Shaping a nanobody against a VRR-NUC domain-containing protein

The starting design is a nanobody modelled against a VRR-NUC domain-containing protein from Micromonosporaceae. All structures and effects on binding described here are inferred by computation, and none has been observed.

Target: MTARRRPEDDFQRKVLDLCKLLHLHTAHFRPAMTAAGRWITPVSGDGKGWPDLTIVGPGGVLFRELKSATGSHRPEQRQWAVWLAEAGQDVAVWKPRDWESGRIAAELDAIRRPAARMAVSGA

Starting design: QVQLVESGGGLVRTGGSLRLSCAASGSVNSGWEWKWYRQAPGLQREWIATIHYGRRTTYASSVEGRFTGSRENEETVYLYLNNLEPEDTAVYYCEVDPPDTDDSYWGQGTQVTVSS

Structure prediction before any mutation:
């Protein structure tokens, strides 16, 4: 696609495309505009601030917030990151530089293969 | 502000091992990530590992299986370098950064030299 999109849109697209290429299951929680013109994520309960992506593979589950260079920080996002981490979940923030360094690809690859199943059966 | 100091570099023969340390000037928030990078002469800086509280350490493919990163506490992380090769010769840097900004804090680096 052309380079006319905003940097955060290009970053999200690259990450989602790589997840598809690696056959990982993703849930992407996108903002939606209310009738009053405000952007919200349409979730109920304590869901405000849930991470942008939930990514599932045979090797585990990743919860990831996608941030552009100066993306705003909300208290609800921090709170969910704390709750998930305290529950022993793999929660982190990915930034465009993490794509450039190869970190994101490495983290996705780590959950693509279950170590025990890969070592025993090759499947 | 966080200041970082890497140490443990040196000269080692092929097949040898080293332990690198990265020490912070104070406690680093548990939500922040510790990263290891290296830069060989004439090459760009290469990400090699990410260490985070409660998460599995992640490695670049070039070092996976030979290098092991660990967090000792809120002030210190290690990088164990095993089965070293001449291609591992580089200045090794650590970085910490907060999850919600582009701010980051870097050490000055520690030289690792692997002789044949």
């Amino acid at each position: 696609m052309t380079a006319r999109r905003r940097p955060e849109d290009d970053f999200q697209r690259k990450v989602l495309d790589l997840c598809k290429l690696l056959h990982l299951h993703t849930a992407h929680f996108r903002p939606a505009m209310t009738a009053a013109g405000r952007w919200i994520t349409p979730v109920s309960g304590d869901g405000k601030g849930w991470p942008d992506l939930t990514i599932v593979g045979p090797g585990g589950v990743l919860f990831r917030e996608l941030k552009s260079a100066t993306g705003s920080h909300r208290p609800e996002q921090r709170q969910w990151a704390v709750w998930l981490a305290e529950a022993g979940q793999d929660v982190a923030v990915w930034k465009p530089r993490d794509w450039e360094s190869g970190r994101i690809a490495a983290e996705l690859d780590a959950i693509r293969r279950p170590a025990a199943r890969m070592a025993v059966s090759g499947a | 502000q966080v200041q970082l100091v890497e140490s443990g570099g040196g000269l080692v023969r092929t097949g040898g091992s080293l332990r690198l340390s990265c020490a912070a000037s104070g406690s680093v928030n548990s939500g922040w990530e510790w990263k290891w990078y290296r830069q060989a002469p004439g090459l760009q800086r290469e990400w090699i590992a990410t260490i985070h509280y409660g998460r599995r350490t992640t490695y670049a493919s070039s070092v996976e299986g030979r290098f092991t990163g660990s967090r000792e506490n809120e002030e210190t992380v290690y990088l164990y370098l095993n089965n070293l090769e001449p291609e591992d010769t580089a200045v090794y840097y650590c970085e910490v950064d907060p999850p919600d900004t582009d701010d980051s804090y870097w050490g000055q680096g520690t030289q690792v030299t692997v002789s044949s």

Numbering runs sequentially along each chain rather than by an antibody scheme. The binder's Glu33, Lys35, Glu95 and Asp97 form salt bridges with the target's Arg103, Asp98, Arg97 and Lys95. Its framework Trp47 lies against the target from Ser101 to Ala106, while its CDR3 runs past the target strand bearing Val93. Each step modifies the incumbent, the best design so far.

Q: The binder's CDR3 residue Asp102 rests against the target's Ala69. Would D102Y leave the binder holding the target any differently?

A: Yes, more weakly, by prediction, so Asp102 stays. Tyrosine still meets the target's Ala69 and adds a backbone hydrogen bond to Arg97. These contacts do not explain the decline, though losing a negative charge near a basic surface may contribute.

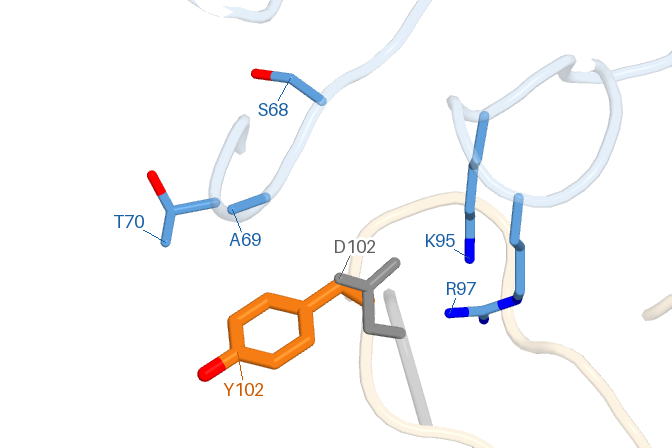
D102Y beside the target's Ala69, Lys95 and Arg97, with the old side chain gray, the new one orange and target residues blue. Each close-up shows one of several predicted models, with close polar atoms joined by dashes; the discussion ignores those that don't recur across predictions.

Q: In CDR1, Lys35 pairs with the target's Asp98, close to the like-charged Arg97 and Arg103. In CDR3, Asp97 bridges the target's Lys95 and Arg97. Does K35R with D97L weaken the interaction?

A: Yes, the predicted interaction is far weaker, and the pair is dropped. The variant has no reliable placement on the target. Leucine cannot form aspartate's salt bridges and arginine may crowd a positive patch, but neither substitution is tested alone.

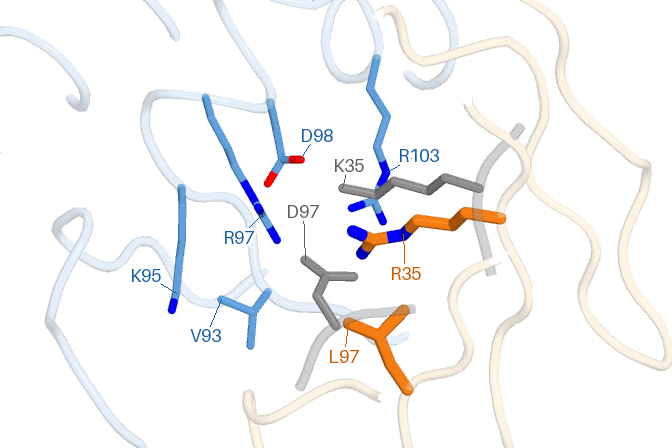
K35R and D97L near the target's Lys95, Arg97, Asp98 and Arg103.

Q: The binder's Thr101 makes a backbone hydrogen bond to the target's Lys95, and its Asp102 touches Ala69. Does T101V with D102K impair binding?

A: No, computed binding is left intact, and the incumbent stands. Valine only grazes the target's Lys67 and Lys95, and the new lysine finds no lasting partner. Neither original contact seems essential, and a negative charge at 102 is evidently not required.

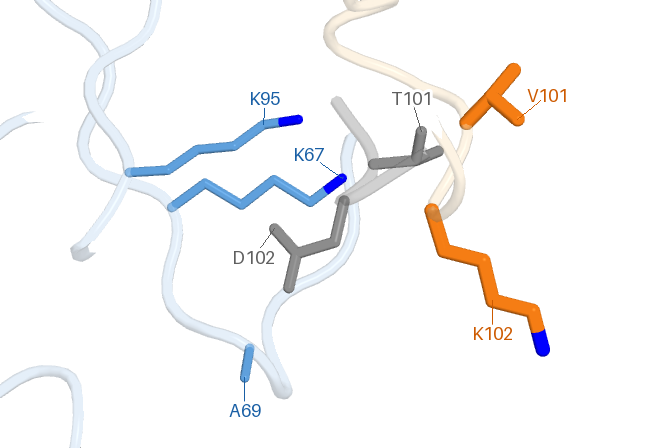
T101V and D102K with the target's Lys67, Ala69 and Lys95.

Q: Neither Gly31 in CDR1 nor Tyr53 in CDR2 has a steady hold on the target. Is binding stronger or weaker after G31L and Y53L?

A: Stronger, as modelled, and this becomes the incumbent. Leu31 settles against the target's Arg78 and Leu53 against Ala81. The binder's Glu33, His52 and Ser104 also gain hydrogen bonds, to the target's Val93 backbone, Asp90 and Arg97 respectively. The leucines probably bury nonpolar surface along this helix, including the arginine's hydrocarbon stem, though their shares cannot be separated.

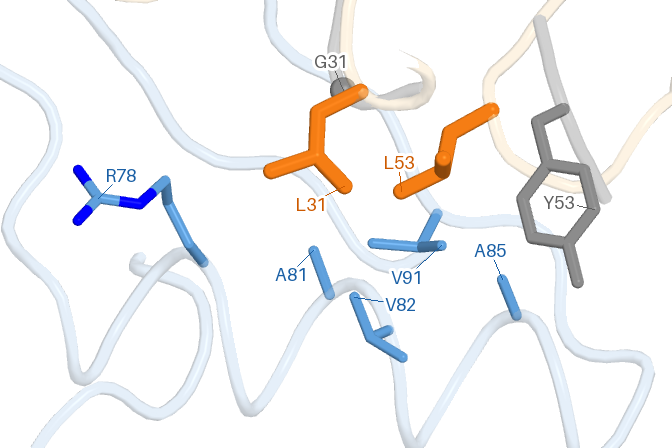
G31L and Y53L by the target's Arg78, Ala81 and Val82, with the old binder laid onto the new pose.

Q: Pro99 in CDR3 sits against the target's His73 and Val93. How does P99V change affinity?

A: It probably leaves predicted affinity unchanged, so proline remains. Valine keeps the contact with the target's Val93 and trades His73 for a backbone hydrogen bond to Lys95. Either compact nonpolar residue appears to fit.

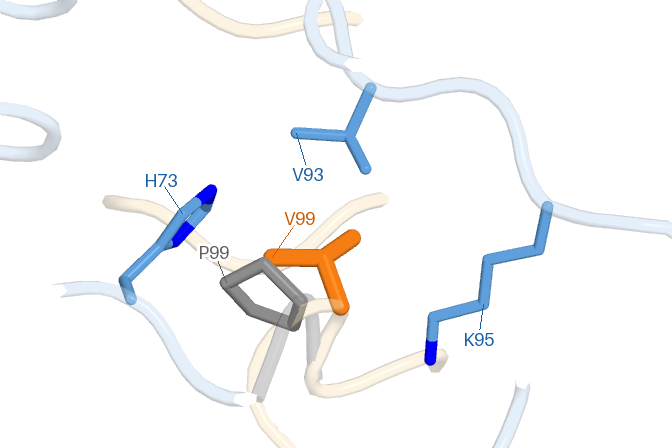
P99V among the target's His73, Val93 and Lys95.

Q: Arg56 in CDR2 leans on the target's Asp90, and Pro98 in CDR3 hydrogen-bonds through its backbone to the target's Lys95. Would R56G with P98N bind any differently from the incumbent?

A: Yes, it is expected to bind more weakly, and is set aside. Asn98 preserves the backbone bond, but Gly56 loses touch with the target. New contacts by the binder's His52, Leu53 and Thr58 do not compensate, and its Ser104 bond disappears. Losing the side chain at 56, or loosening both loops, could be responsible.

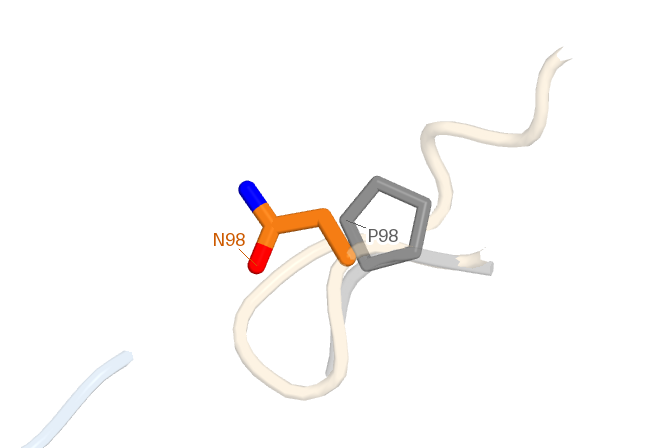
P98N, with no target residue close enough to be drawn.

Q: The binder's Thr101 still has its backbone bond to the target's Lys95. Does T101P weaken the interaction?

A: No, the modelled interaction is essentially unaffected, and threonine is retained. Proline nestles against the target's Ala69 and Gly71. The binder's Asp100 takes over the backbone bond to Lys95, which may cushion the change, while its Ser104 loses a hydrogen bond.

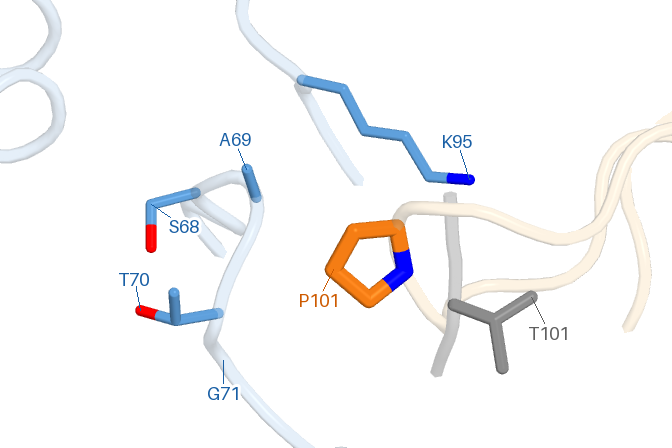
T101P beside the target's Ala69, Gly71 and Lys95.

Q: His52 in CDR2 hydrogen-bonds to the target's Asp90 and Glu107 and touches Ala92. Does H52G impair binding?

A: No, it improves predicted binding and joins the incumbent. Glycine makes no steady contact, and hydrogen bonds from the binder's Glu33 and Ser104 vanish too, so the contacts do not explain the gain. Perhaps histidine is cramped here, or costly to bury among charged groups.

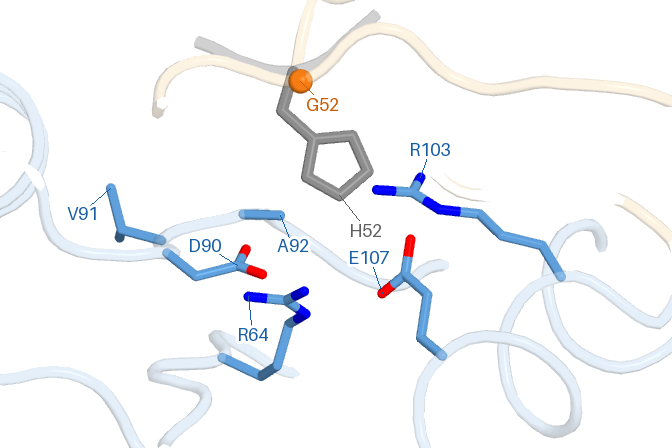
H52G facing the target's Asp90, Ala92 and Glu107.

Q: The binder's Pro99 meets the target's His73 and Val93, while its Asp102 touches Ala69 and now pairs with Arg97. Is the P99I, D102R variant a stronger or weaker binder?

A: Weaker, in the prediction, and neither substitution is kept. The binder shifts: Ile99 reaches the target's Ala81 and makes a backbone bond to His73, and Arg102 lies against Ser72. The binder's Leu31 contact and Pro98 backbone bond are lost. Extra bulk or the broken salt bridge may displace the loop.

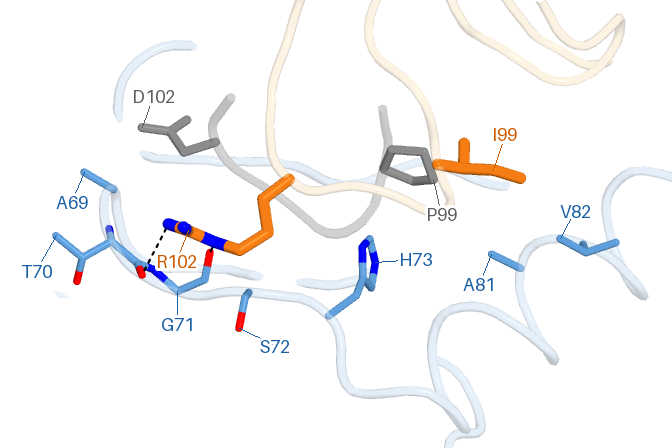
P99I and D102R near the target's Ser72, His73 and Ala81, with the old binder laid onto the new pose.

Q: The binder's Lys35 pairs with the target's Asp98, and Thr58 in CDR2 rests on the target's Ala106 and Glu107. How do K35W and T58Y change affinity?

A: They probably lower it, as computed, so the incumbent holds. Tryptophan covers the target's Arg97, Asp98 and Arg103 without a salt bridge. Tyrosine hydrogen-bonds to the target's Asp90 and spreads over Glu107 and Ala110. Covering charged groups with large rings may cost more than the added contact returns.

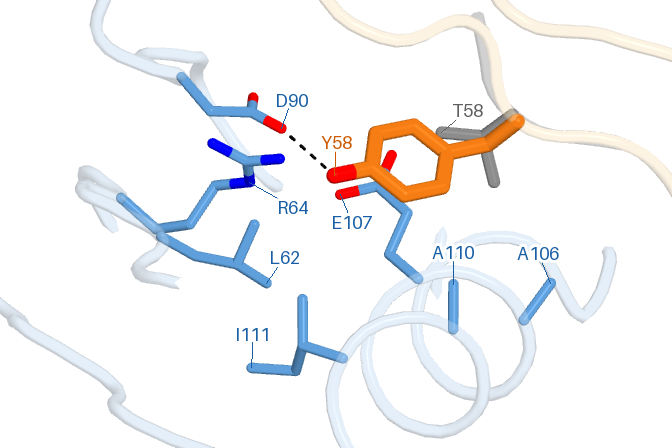
T58Y with the target's Asp90, Ala106, Glu107 and Ala110.

Q: In CDR2, Leu53 now lies against the target's Val91, and Arg55 just brushes Gly88. Would L53V with R55T make any difference to binding?

A: No, essentially none is predicted, and the pair is not adopted. Valine only skims the target's Ala85 and Val91, threonine stays clear, and the binder's Asp102 gains a salt bridge to the target's Lys67. A shorter nonpolar residue seems tolerable at 53, unless the other changes mask a loss.

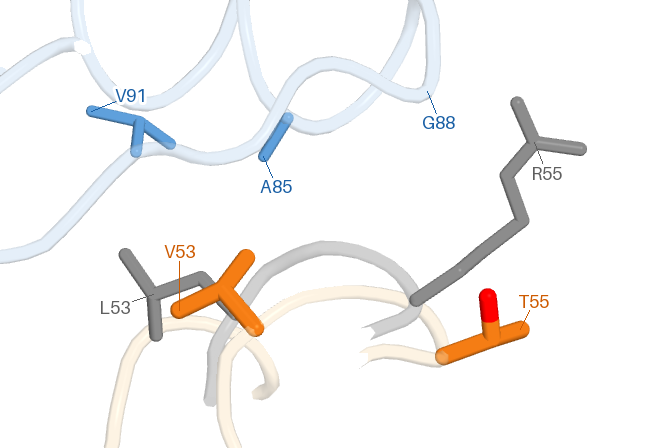
L53V and R55T near the target's Ala85, Gly88 and Val91.

Q: The binder's Arg55 lightly touches the target's Gly88, and its Thr58 contacts Ala106 and Glu107. Does R55D with T58S weaken the interaction?

A: No, the predicted interaction tightens, and both substitutions are carried forward. Serine hydrogen-bonds to the target's Glu107, while aspartate has no steady partner. The binder's Leu53 regains the target's Ala81 as its Leu31 leaves Val82. A smaller hydroxyl-bearing residue may fit better against the helix, although the charge reversal could also help near this arginine-rich surface.

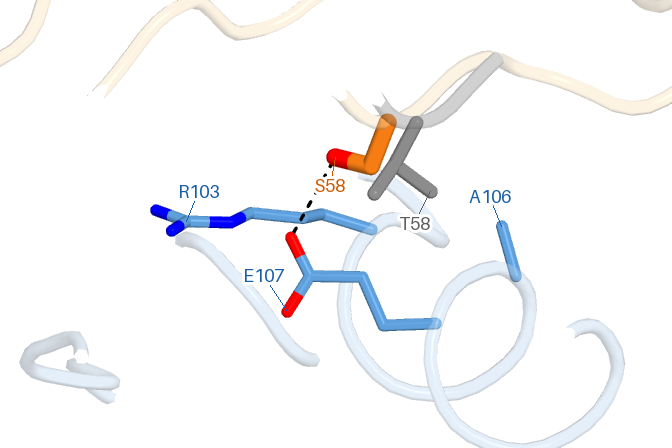
T58S against the target's Arg103, Ala106 and Glu107.

Q: The binder's Leu31 rests on the target's Arg78, and its Ser58 bonds to Glu107. Does L31I with S58Y impair binding?

A: Yes, modelled binding is severely impaired, and the pair is discarded. Isoleucine loses contact, while tyrosine again bonds to the target's Asp90 and presses on Glu107. The binder's Trp32 moves onto the target's Arg78, Ala81 and Val93, but its Leu53 leaves the helix and its Pro98 bond breaks. Tyr58 features in both this decline and an earlier one, which suggests it is too bulky, though isoleucine's different branching may also matter.

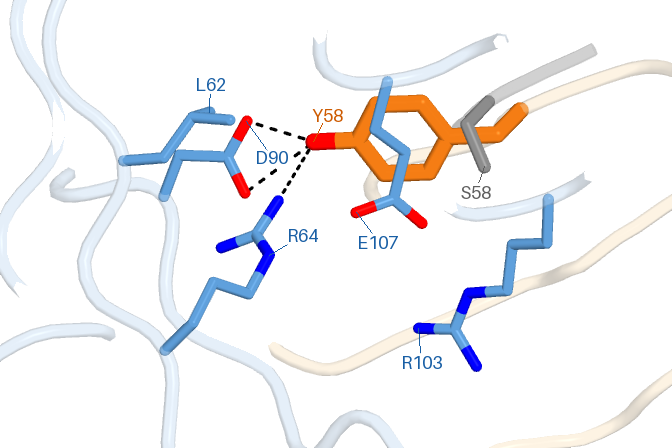
S58Y among the target's Arg64, Asp90 and Glu107.

Q: Trp32 in the incumbent's CDR1 has no steady partner, and its Pro99 touches the target's His73 and Val93. Do W32D and P99V give stronger or weaker binding?

A: Neither; predicted binding is about equal, so the incumbent stays. Aspartate also remains unengaged, and valine keeps both of proline's contacts. Position 32 apparently contributes little in this pose.

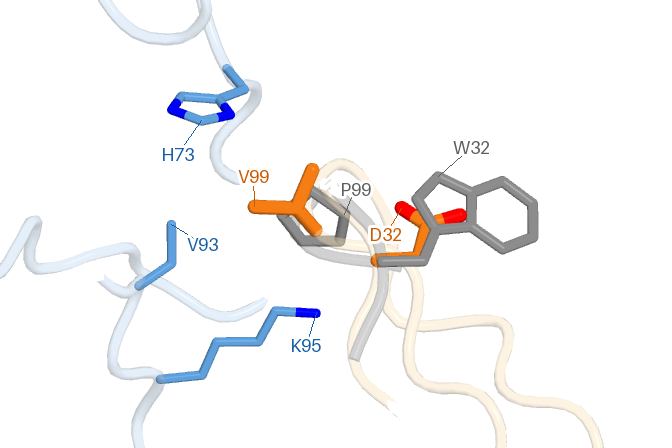
W32D and P99V, shown with the target's His73, Val93 and Lys95.

Q: Tyr59 in CDR2 grazes the target's Ala106, and Ser104 in CDR3 grazes its Arg97. How do Y59M and S104N change affinity?

A: They probably leave computed affinity unchanged, and are not kept. Each replacement makes the same faint contact, as expected at the rim of an interface.

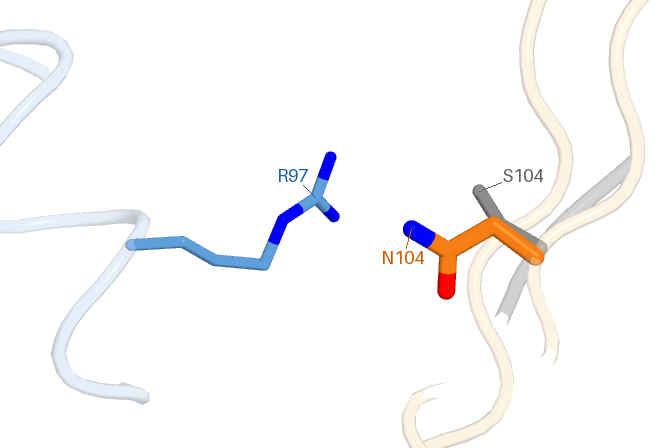
S104N next to the target's Arg97.

Q: The binder's Arg56 now forms salt bridges with the target's Asp90 and Glu107, near the like-charged Arg64 and Arg103. Its Ser104 is just within reach of the target's Arg97. Would R56Y with S104G alter binding?

A: No, essentially no change is predicted, and the incumbent remains. Tyrosine hydrogen-bonds to the backbone of the target's Gly88 and lies along Gln89 and Asp90. Gly104 stays marginal, and the binder's Leu53 exchanges the target's Ala85 for Val91. New packing and reduced repulsion may offset the lost salt bridges.

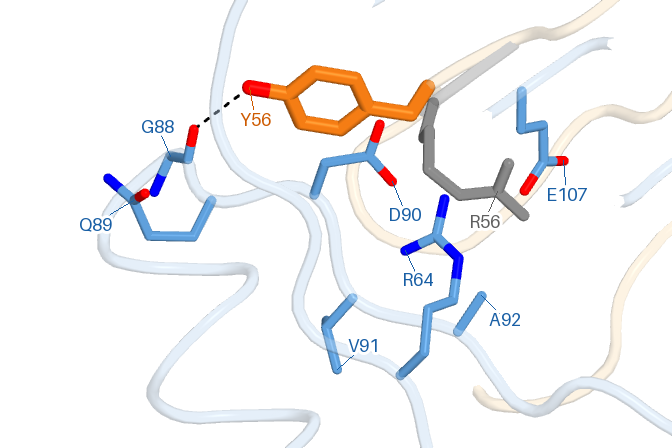
R56Y by the target's Gly88, Gln89, Asp90 and Glu107.

The best design overall carries G31L, H52G, Y53L, R55D and T58S. It is predicted to bind far better than the start, with a confidently modelled interface.

Final design: QVQLVESGGGLVRTGGSLRLSCAASGSVNSLWEWKWYRQAPGLQREWIATIGLGDRTSYASSVEGRFTGSRENEETVYLYLNNLEPEDTAVYYCEVDPPDTDDSYWGQGTQVTVSS

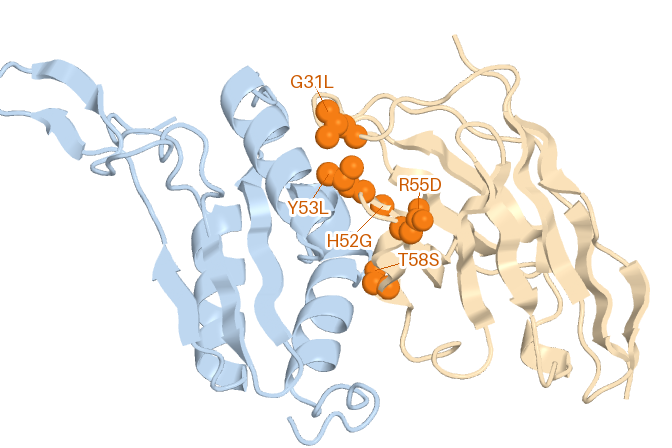
The whole final complex, with the target pale blue, the binder pale orange and side chains that differ from the start as orange spheres.

The predictions favor a binder that matches the target's charges: acidic residues at 33, 95 and 97 facing the target's Arg103, Arg97 and Lys95, and lysine at 35 facing its Asp98. The binder's Trp47 and the salt bridge from its Glu64 to the target's Arg113 also belong to the final interface, though neither position is varied. Leucines at 31 and 53 suit the target helix from Arg78 to Ala85, and proline or valine at 99 suits its His73 and Val93. Near the target's Asp90 and Glu107, the models prefer glycine at 52, serine at 58 (introduced together with Asp55), and a large side chain such as arginine or tyrosine at 56. Binder positions 32, 59, 101 and 104 appear tolerant.

The predictions disfavor tyrosine at 102 and, on evidence from paired substitutions only, tyrosine at 58, replacing Lys35 or Asp97, and changes that pull the leucines off their helix. On this target, added contacts alone are a poor guide to predicted binding.